Tuning a nanobody against a Planctomycetaceae chromo domain-containing protein

The target is a chromo domain-containing protein from Planctomycetaceae, possibly just one domain of it: MENELAMPAKRKKLASGAKVRLKAGSTIPEVPPVNADQWTGVVIEAKGRGDALQYIVEWDEETEQRMPADFIKACEETGLFYKMACLPHQDVEACE

The starting binder is a nanobody (VHH): QVQLQESGGGLVQPGGSLRLSCAASGRLSDDYMWSWFRQAPGKEREFVAVAFWSAGRDFYADSVQGRFTVSRDDAKNTVYLQMNSLKPEDTAVYYCAIISPDGFRRANAYWGQGTQVTVSA

Structure prediction before any mutation:
């Protein structure tokens, strides 16, 4: 327990339900680059620890409405669910 | 090497029900995402449902929400799609797909060959 407090980290691990947005310049894993600047959603689950920490994020309706059709098609072609993404913790930030 | 076999399709009247099965051969981790997609004649393949078992989450396309339900039988390595209150617009070939959790960073879905569902009076 003290190891987490002893780490020089500025950011807390986000809890399930935390609202987040995708940082500029970040990509959606496993899908060709798309302009995802300021996509927003909520954390469903956190996986991993330290530098390997990832968040499973469900995009909100506003973000879903802005998704390019090509992005949705690419997700469906690869068997990914376009309303969710698994993102490195470095790529998202808390919002609202 | 995972192979998927869908079954349970058929002809049904509007308002009827069908249950599709998707059995996997080969080893699967508990973390696999199981998905259903469908493709109607002349249309693009579209998402139907996904089960994300490790998070205890199910998601459905708006067009099937409340009518379709996913479930699984771990002993048989099989996922089901229960389809109720079927409509003519549900007519399609239904495909099962799985993707491992590690595949979030590498697109590596395994697909079945499809099973035809026809909803007609």
């Amino acid at each position: 327990m003290e190891n987490e407090l002893a780490m020089p980290a500025k950011r807390k691990k986000l809890a399930s339900g935390a609202k987040v947005r995708l940082k500029a310049g970040s990509t959606i894993p496993e899908v060709p680059p798309v302009n995802a600047d300021q996509w927003t959603g909520v954390v469903i689950e956190a996986k991993g620890r330290g530098d390997a920490l990832q968040y499973i994020v469900e995009w909100d309706e506003e973000t879903e409405q802005r998704m390019p059709a090509d992005f949705i098609k690419a997700c469906e072609e690869t068997g990914l669910f376009y309303k969710m993404a698994c993102l490195p913790h470095q790529d998202v930030e808390a919002c609202e | 090497q995972v192979q998927l076999q869908e079954s349970g399709g058929g002809l049904v009247q509007p308002g009827g029900s069908l249950r599709l099965s998707c059995a996997a051969s080969g080893r699967l981790s508990d973390d696999y995402m199981w998905s259903w997609f469908r493709q109607a004649p002349g249309k693009e393949r579209e998402f139907v449902a996904v089960a994300f078992w490790s998070a205890g989450r199910d998601f459905y396309a708006d067009s099937v929400q409340g009518r379709f339900t996913v479930s699984r039988d771990d002993a048989k390595n099989t996922v089901y799609l229960q389809m109720n209150s079927l409509k003519p617009e549900d007519t399609a070939v239904y495909y099962c797909a799985i993707i491992s959790p590690d595949g979030f960073r590498r697109a590596n879905a395994y697909w079945g060959q499809g099973t035809q569902v026809t909803v007609s009076a």

The site spans a helix and adjoining loop on the target, from Lys73 to Met84, strand residues including Ile44, Ile56, Glu58 and Cys86, and a loop bearing Glu30. The starting nanobody meets it with CDR2, CDR3 and part of its framework. Residues are numbered sequentially along each chain, without an antibody numbering scheme.

Every structure and binding outcome here is a computer prediction, not a measurement. Each variant is built on and compared with the baseline, the best design up to that point. Replacements are always in the binder.

Variant 1. Which way does Val50 to Asp shift predicted affinity? Result: downward, so the baseline stays. Val50, in CDR2, rests against the target's Phe81, and with Asp the model finds no reliable binding pose. A carboxylate is probably costly to bury beside an aromatic ring.

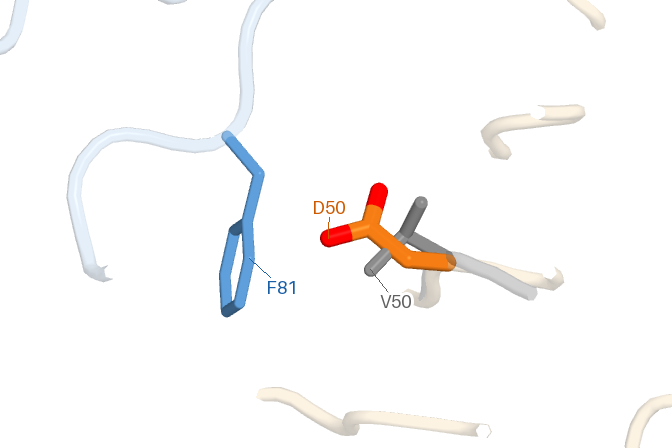
Val50 to Asp, overlaid on the earlier pose near target Phe81, with the old side chain gray, the new one orange and target residues blue. The close-ups each come from a single predicted structure, whose polar contacts are dashed; the discussion ignores those that don't recur across predictions.

Variant 2. What is Ser35 to Thr likely to do to binding? Result: likely diminish it, and Ser stays. This CDR1 residue has no consistent contact with the target, yet adding a methyl group leaves the complex without a convincing pose. The contacts don't explain why.

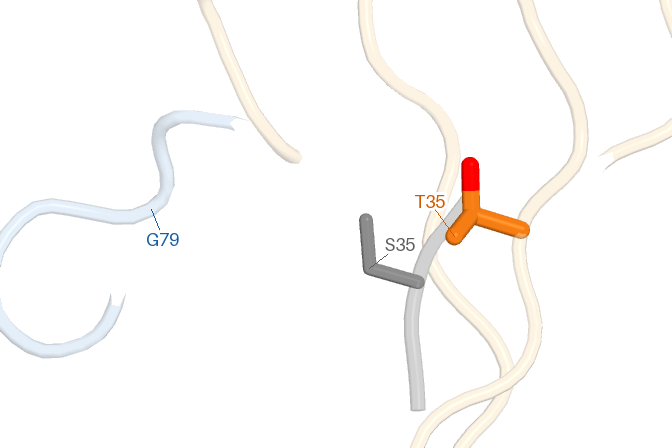
Ser35 to Thr, shown with target Gly79.

Variant 3. What is the predicted effect of Phe59 to Ser with Arg105 to Gly? Result: negative, and neither is kept. Phe59 in CDR2 lies against the target's Glu58, Phe81 and Met84, while Arg105 in CDR3 leans on Glu30. The variant cannot be placed with confidence. Lost aromatic surface or a floppier loop could be responsible.

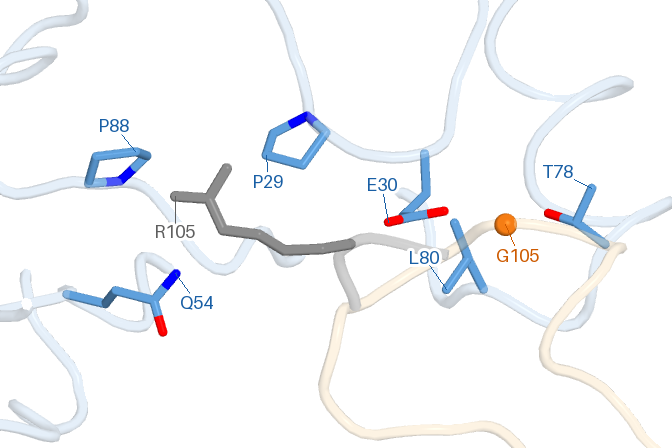
Arg105 to Gly, overlaid on the earlier pose near target Pro29, Glu30, Thr78 and Leu80.

Variant 4. With Arg57 to Lys and Arg106 to Pro, would the binder be expected to hold on more firmly? Result: yes, far more firmly in the model, and this becomes the baseline. In CDR2, Lys57 preserves the salt bridge to the target's Glu58 but gives up contact with Ile44. In CDR3, Pro106 trades a backbone hydrogen bond to Glu30 for packing against Glu30, Thr78 and Leu80.

Elsewhere, binder Met33 reaches Met84, Phe104 reaches Ile56, and Arg105 forms a salt bridge with Glu30. Proline may steady the loop, but the two replacements arrive together and share the credit.

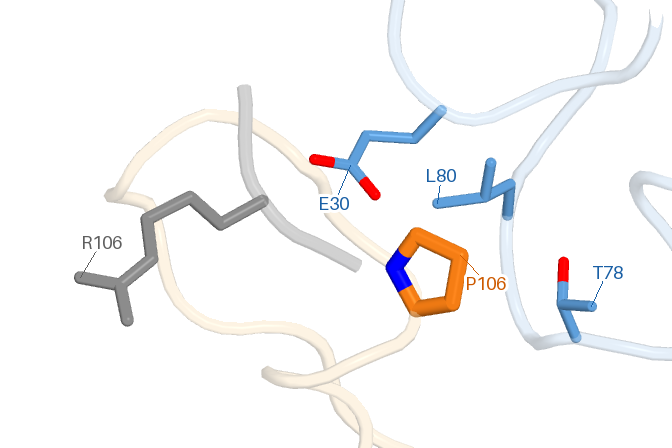
Arg106 to Pro near target Glu30, Thr78 and Leu80, with the old binder overlaid on the new pose.

Variant 5. Does Ala55 to Leu move predicted affinity up or down? Result: down, so Ala stays. Ala55 in CDR2 only grazes the target's Ile44 and Glu45. Leu presses against both, but binder Phe52 loses them, and Met33 loses Met84. Despite some new contacts elsewhere, the larger side chain seems to displace useful neighbors.

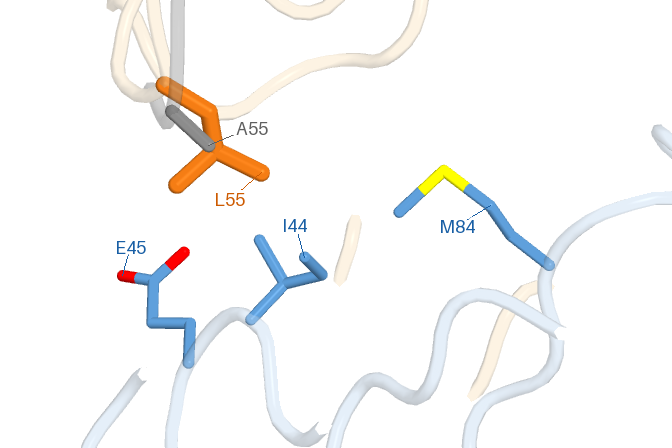
Ala55 to Leu beside target Ile44, Glu45 and Met84.

Variant 6. How is Ser54 to Leu likely to affect binding? Result: likely diminish it greatly, and the baseline holds. Ser54 in CDR2 hydrogen-bonds to the target's Glu45. Leu touches that glutamate but has no hydroxyl to offer, and binder Phe52 loses its contact there too. The acid appears to favor a hydrogen-bond donor at this spot.

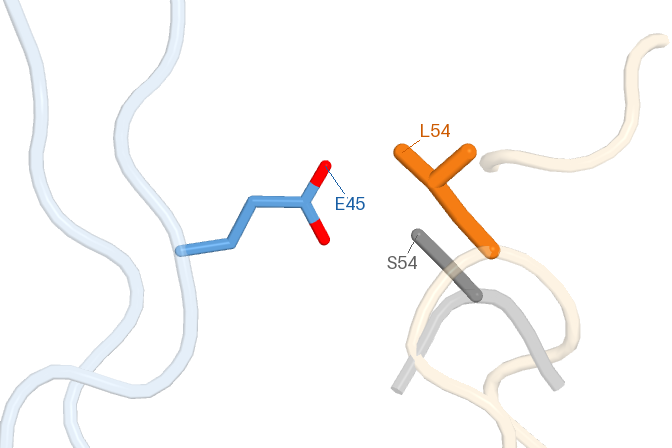
Ser54 to Leu beside target Glu45.

Variant 7. What is the predicted effect of Lys57 to Tyr? Result: positive, and Tyr57 joins the baseline. The salt bridge to the target's Glu58 becomes a hydrogen bond, while the ring settles against Glu58, Phe81 and Met84. Binder Phe59 gives up Glu58 and Met84, and Arg105 loses its salt bridge. Tyrosine plausibly suits this mixed patch because it serves both the acid and its hydrophobic neighbors.

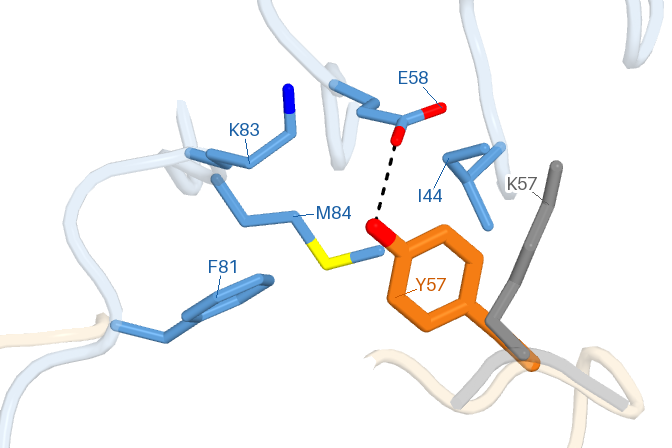
Lys57 to Tyr among target Ile44, Glu58, Phe81, Lys83 and Met84.

Variant 8. Would Tyr57 to Leu give a firmer predicted grip? Result: no, a looser one, so Tyr stays. Leu touches only the target's Ile44, abandoning the hydrogen bond and the packing around Glu58, Phe81 and Met84. Binder Phe59 recovers Glu58 and Met84 but loses Lys83. Hydrophobic character alone seems insufficient at position 57.

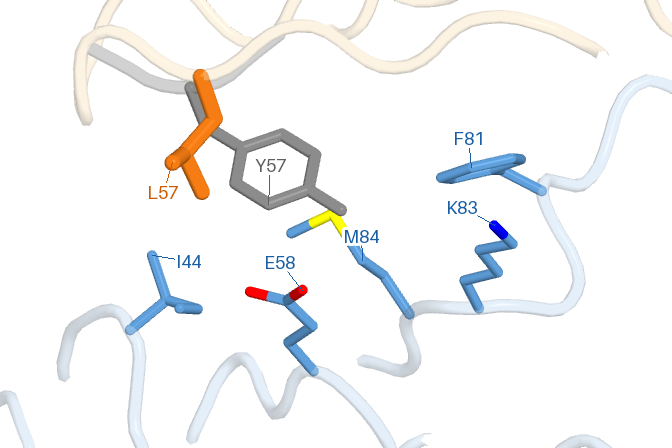
Tyr57 to Leu among target Ile44, Glu58, Phe81, Lys83 and Met84.

Variant 9. In which direction does Arg105 to Leu push predicted affinity? Result: neither; it is about the same, and Arg remains. In this baseline Arg105 merely brushes the target's Pro29 and Leu80. Leu rests on Pro29, and binder Pro101 gains a backbone hydrogen bond to Lys47, with no clear net benefit. The arginine's charge looks dispensable here.

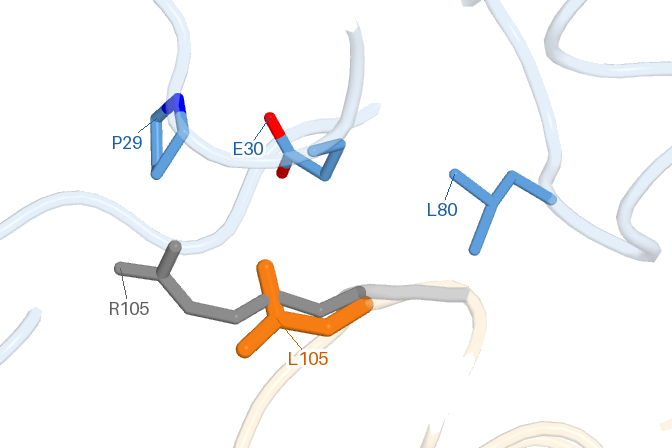
Arg105 to Leu near target Pro29, Glu30 and Leu80.

Variant 10. What is Phe52 to Arg likely to do to binding? Result: likely weaken it severely, so Phe stays. This CDR2 ring sits among the target's Ile44, Glu45, Ile56 and Met84, and the Arg variant has no dependable pose. Although Glu45 is nearby, the surroundings are mostly hydrophobic and probably accommodate a charge poorly.

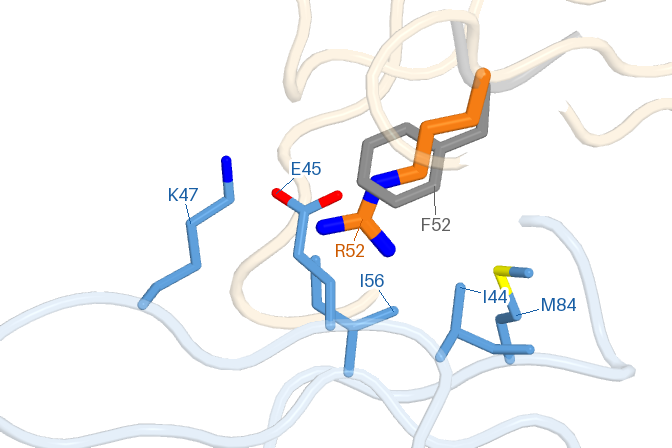
Phe52 to Arg, overlaid on the earlier pose near target Ile44, Glu45, Lys47, Ile56 and Met84.

Variant 11. How does Pro106 to Tyr affect predicted binding? Result: negatively, and Pro stays. In the baseline model, Pro106 nestles against the target's Val31, Thr78 and Leu80, whereas Tyr makes no lasting contact. Binder Ala109 picks up Gly79, but Phe52 loses Glu45. Proline's compact shape, or its restraint on the backbone, may be what matters.

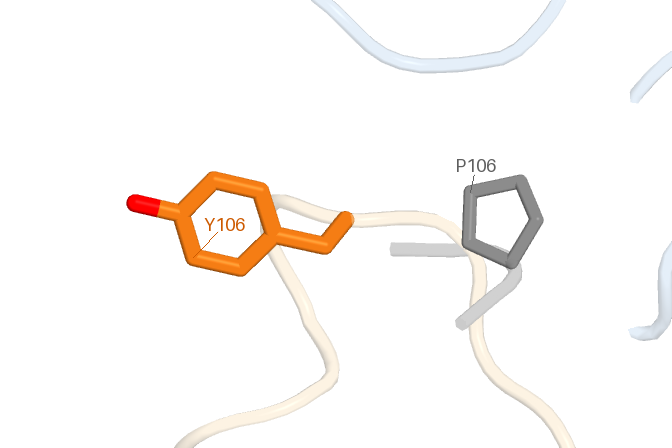
Pro106 to Tyr, with the old binder overlaid on the new pose and no target residue in drawing range.

Variant 12. With Ile99 to Tyr, would the binder be expected to hold the target more firmly? Result: yes, much more firmly in the model, making this the baseline. Ile99 in CDR3 touches only the target's Leu80. Tyr keeps that contact, extends over Gly79 and hydrogen-bonds to the backbone of Phe81. A long ring with a polar tip seems well matched to this loop.

The interface also adjusts. The backbones of binder Ala55 and Pro101 bond to Glu45 and Lys47, respectively. Pro101 meets Ile56 as Phe104 leaves it, and Phe52 lets go of Ile44 and Met84.

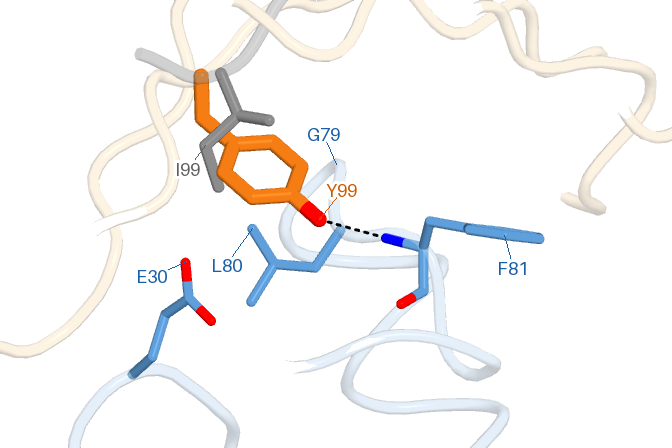
Ile99 to Tyr near target Glu30, Gly79, Leu80 and Phe81.

Variant 13. Which way do Tyr99 to Arg and Arg105 to Met shift predicted affinity? Result: sharply downward, and both are dropped. Arg99 retains the target's Leu80 but loses Gly79 and the bond to Phe81. Met105, like the Arg before it, hardly touches the target. Backbone hydrogen bonds from binder Pro101, Asp102 and Gly103 also disappear. Since position 105 tolerated Leu, position 99 is the likelier cause, though it isn't isolated.

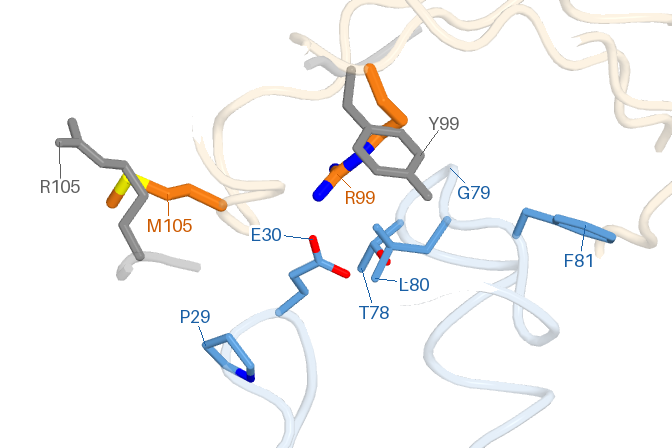
Tyr99 to Arg and Arg105 to Met near target Pro29, Glu30 and Thr78 through Phe81.

Variant 14. What are Ala55 to Leu and Asp102 to Thr likely to do together? Result: likely diminish binding greatly, leaving the baseline unchanged. Leu55 swaps a backbone hydrogen bond to the target's Glu45 for packing on Glu45 and Ile56. Thr102 in CDR3 swaps a backbone bond to Glu30 for contact with Cys86. Binder Ser54 and Pro101 lose their hydrogen bonds too. Leu55 was unfavorable alone on an earlier baseline, but Thr102's share is unknown.

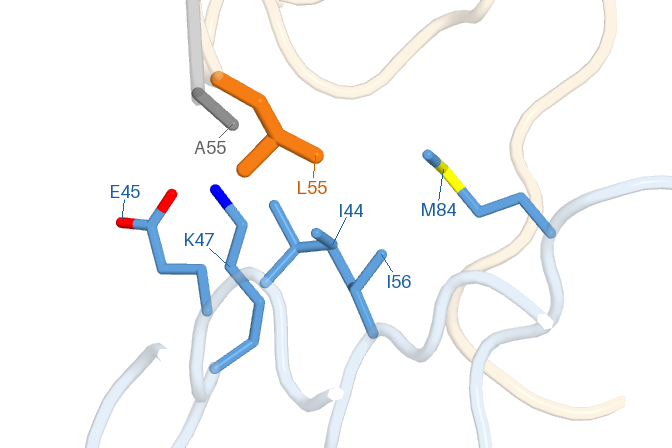
Ala55 to Leu near target Ile44, Glu45, Lys47, Ile56 and Met84.

Variant 15. What is the predicted effect of Phe52 to Trp with Ser54 to Asp? Result: negative, and neither is kept. Trp52 adds the target's Ile44 and Met84 to the existing contacts with Glu45 and Ile56. Asp54 forms a salt bridge with Lys47, but puts a negative charge beside Glu45 where Ser offered a hydrogen bond. Binder Asp31 also ends up near Glu45, and Ala55 and Pro101 lose their backbone bonds. Repulsion may outweigh the gains, though the larger ring could contribute.

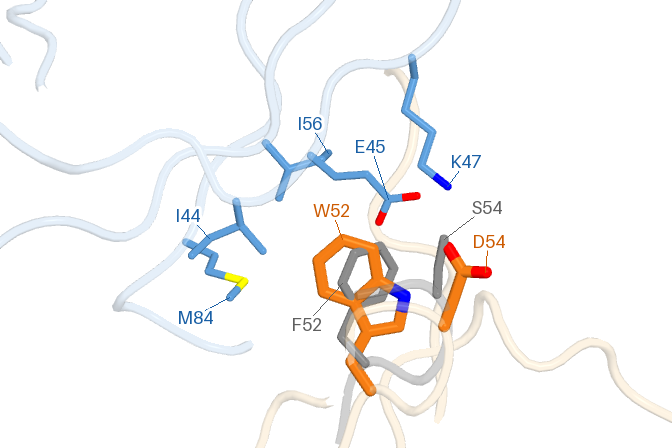
Phe52 to Trp and Ser54 to Asp near target Ile44, Glu45, Lys47, Ile56 and Met84.

Variant 16. Would Tyr57 to Leu with Tyr99 to Gly tighten the predicted hold? Result: no, the modelled hold is far weaker, and both tyrosines stay. In the baseline they bond to the target's Glu58 and the Phe81 backbone, respectively, and pack against the surrounding residues. Without them no credible pose emerges, which fits the earlier results at both positions.

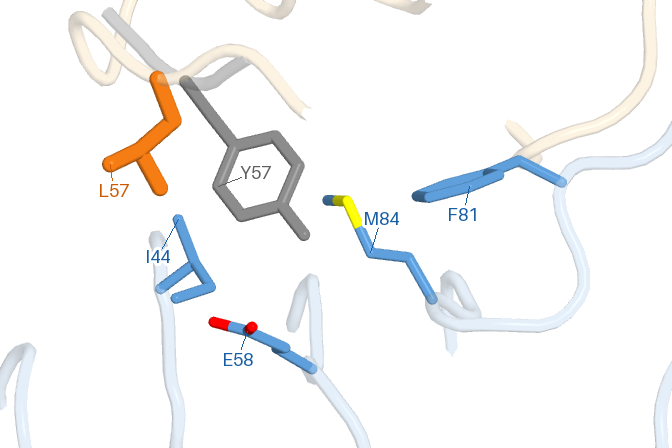
Tyr57 to Leu near target Ile44, Glu58, Phe81 and Met84.

The best design overall is variant 12, which differs from the start by Arg57 to Tyr, Ile99 to Tyr and Arg106 to Pro. Its interface is modelled with confidence, and it is predicted to bind far better than the starting nanobody.

Its sequence is: QVQLQESGGGLVQPGGSLRLSCAASGRLSDDYMWSWFRQAPGKEREFVAVAFWSAGYDFYADSVQGRFTVSRDDAKNTVYLQMNSLKPEDTAVYYCAIYSPDGFRPANAYWGQGTQVTVSA

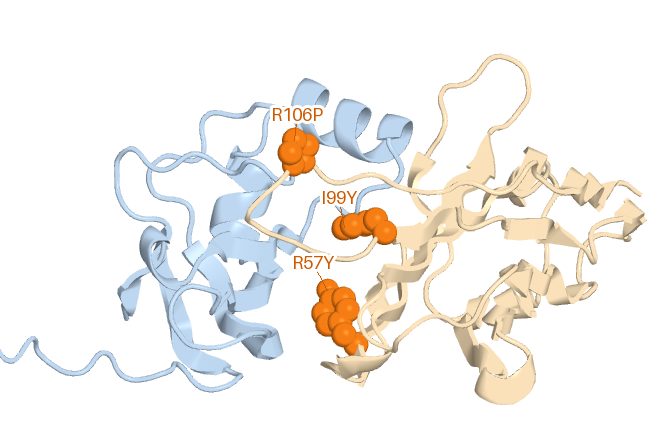
The final complex, with the target pale blue, the binder pale orange and side chains that differ from the start as orange spheres.

So what does this target want? The predictions favor hydrophobic cover for its Gly79, Leu80, Phe81 and Met84, combined with well-placed hydrogen bonds. Tyrosines at binder positions 57 and 99 supply both. Met33, Val50 and Phe59 help surround the target's Phe81, while framework Phe37, Phe47 and Trp111 cover the stretch from Glu76 to Phe81 and Glu44 pairs with Lys73.

Along the target's strands, the predictions favor an aromatic Phe at binder position 52, a small hydrogen-bond donor at 54 and a small residue at 55. In CDR3 they favor Pro at 106, although it has no steady contact in the final model, and preserving the backbone bonds from positions 101 to 103. Position 105 appears more forgiving.

They argue against a charge at 50 or 52, extra bulk at 35 or 55, an acid beside the target's Glu45, and trading hydrogen bonds for hydrophobic contact alone.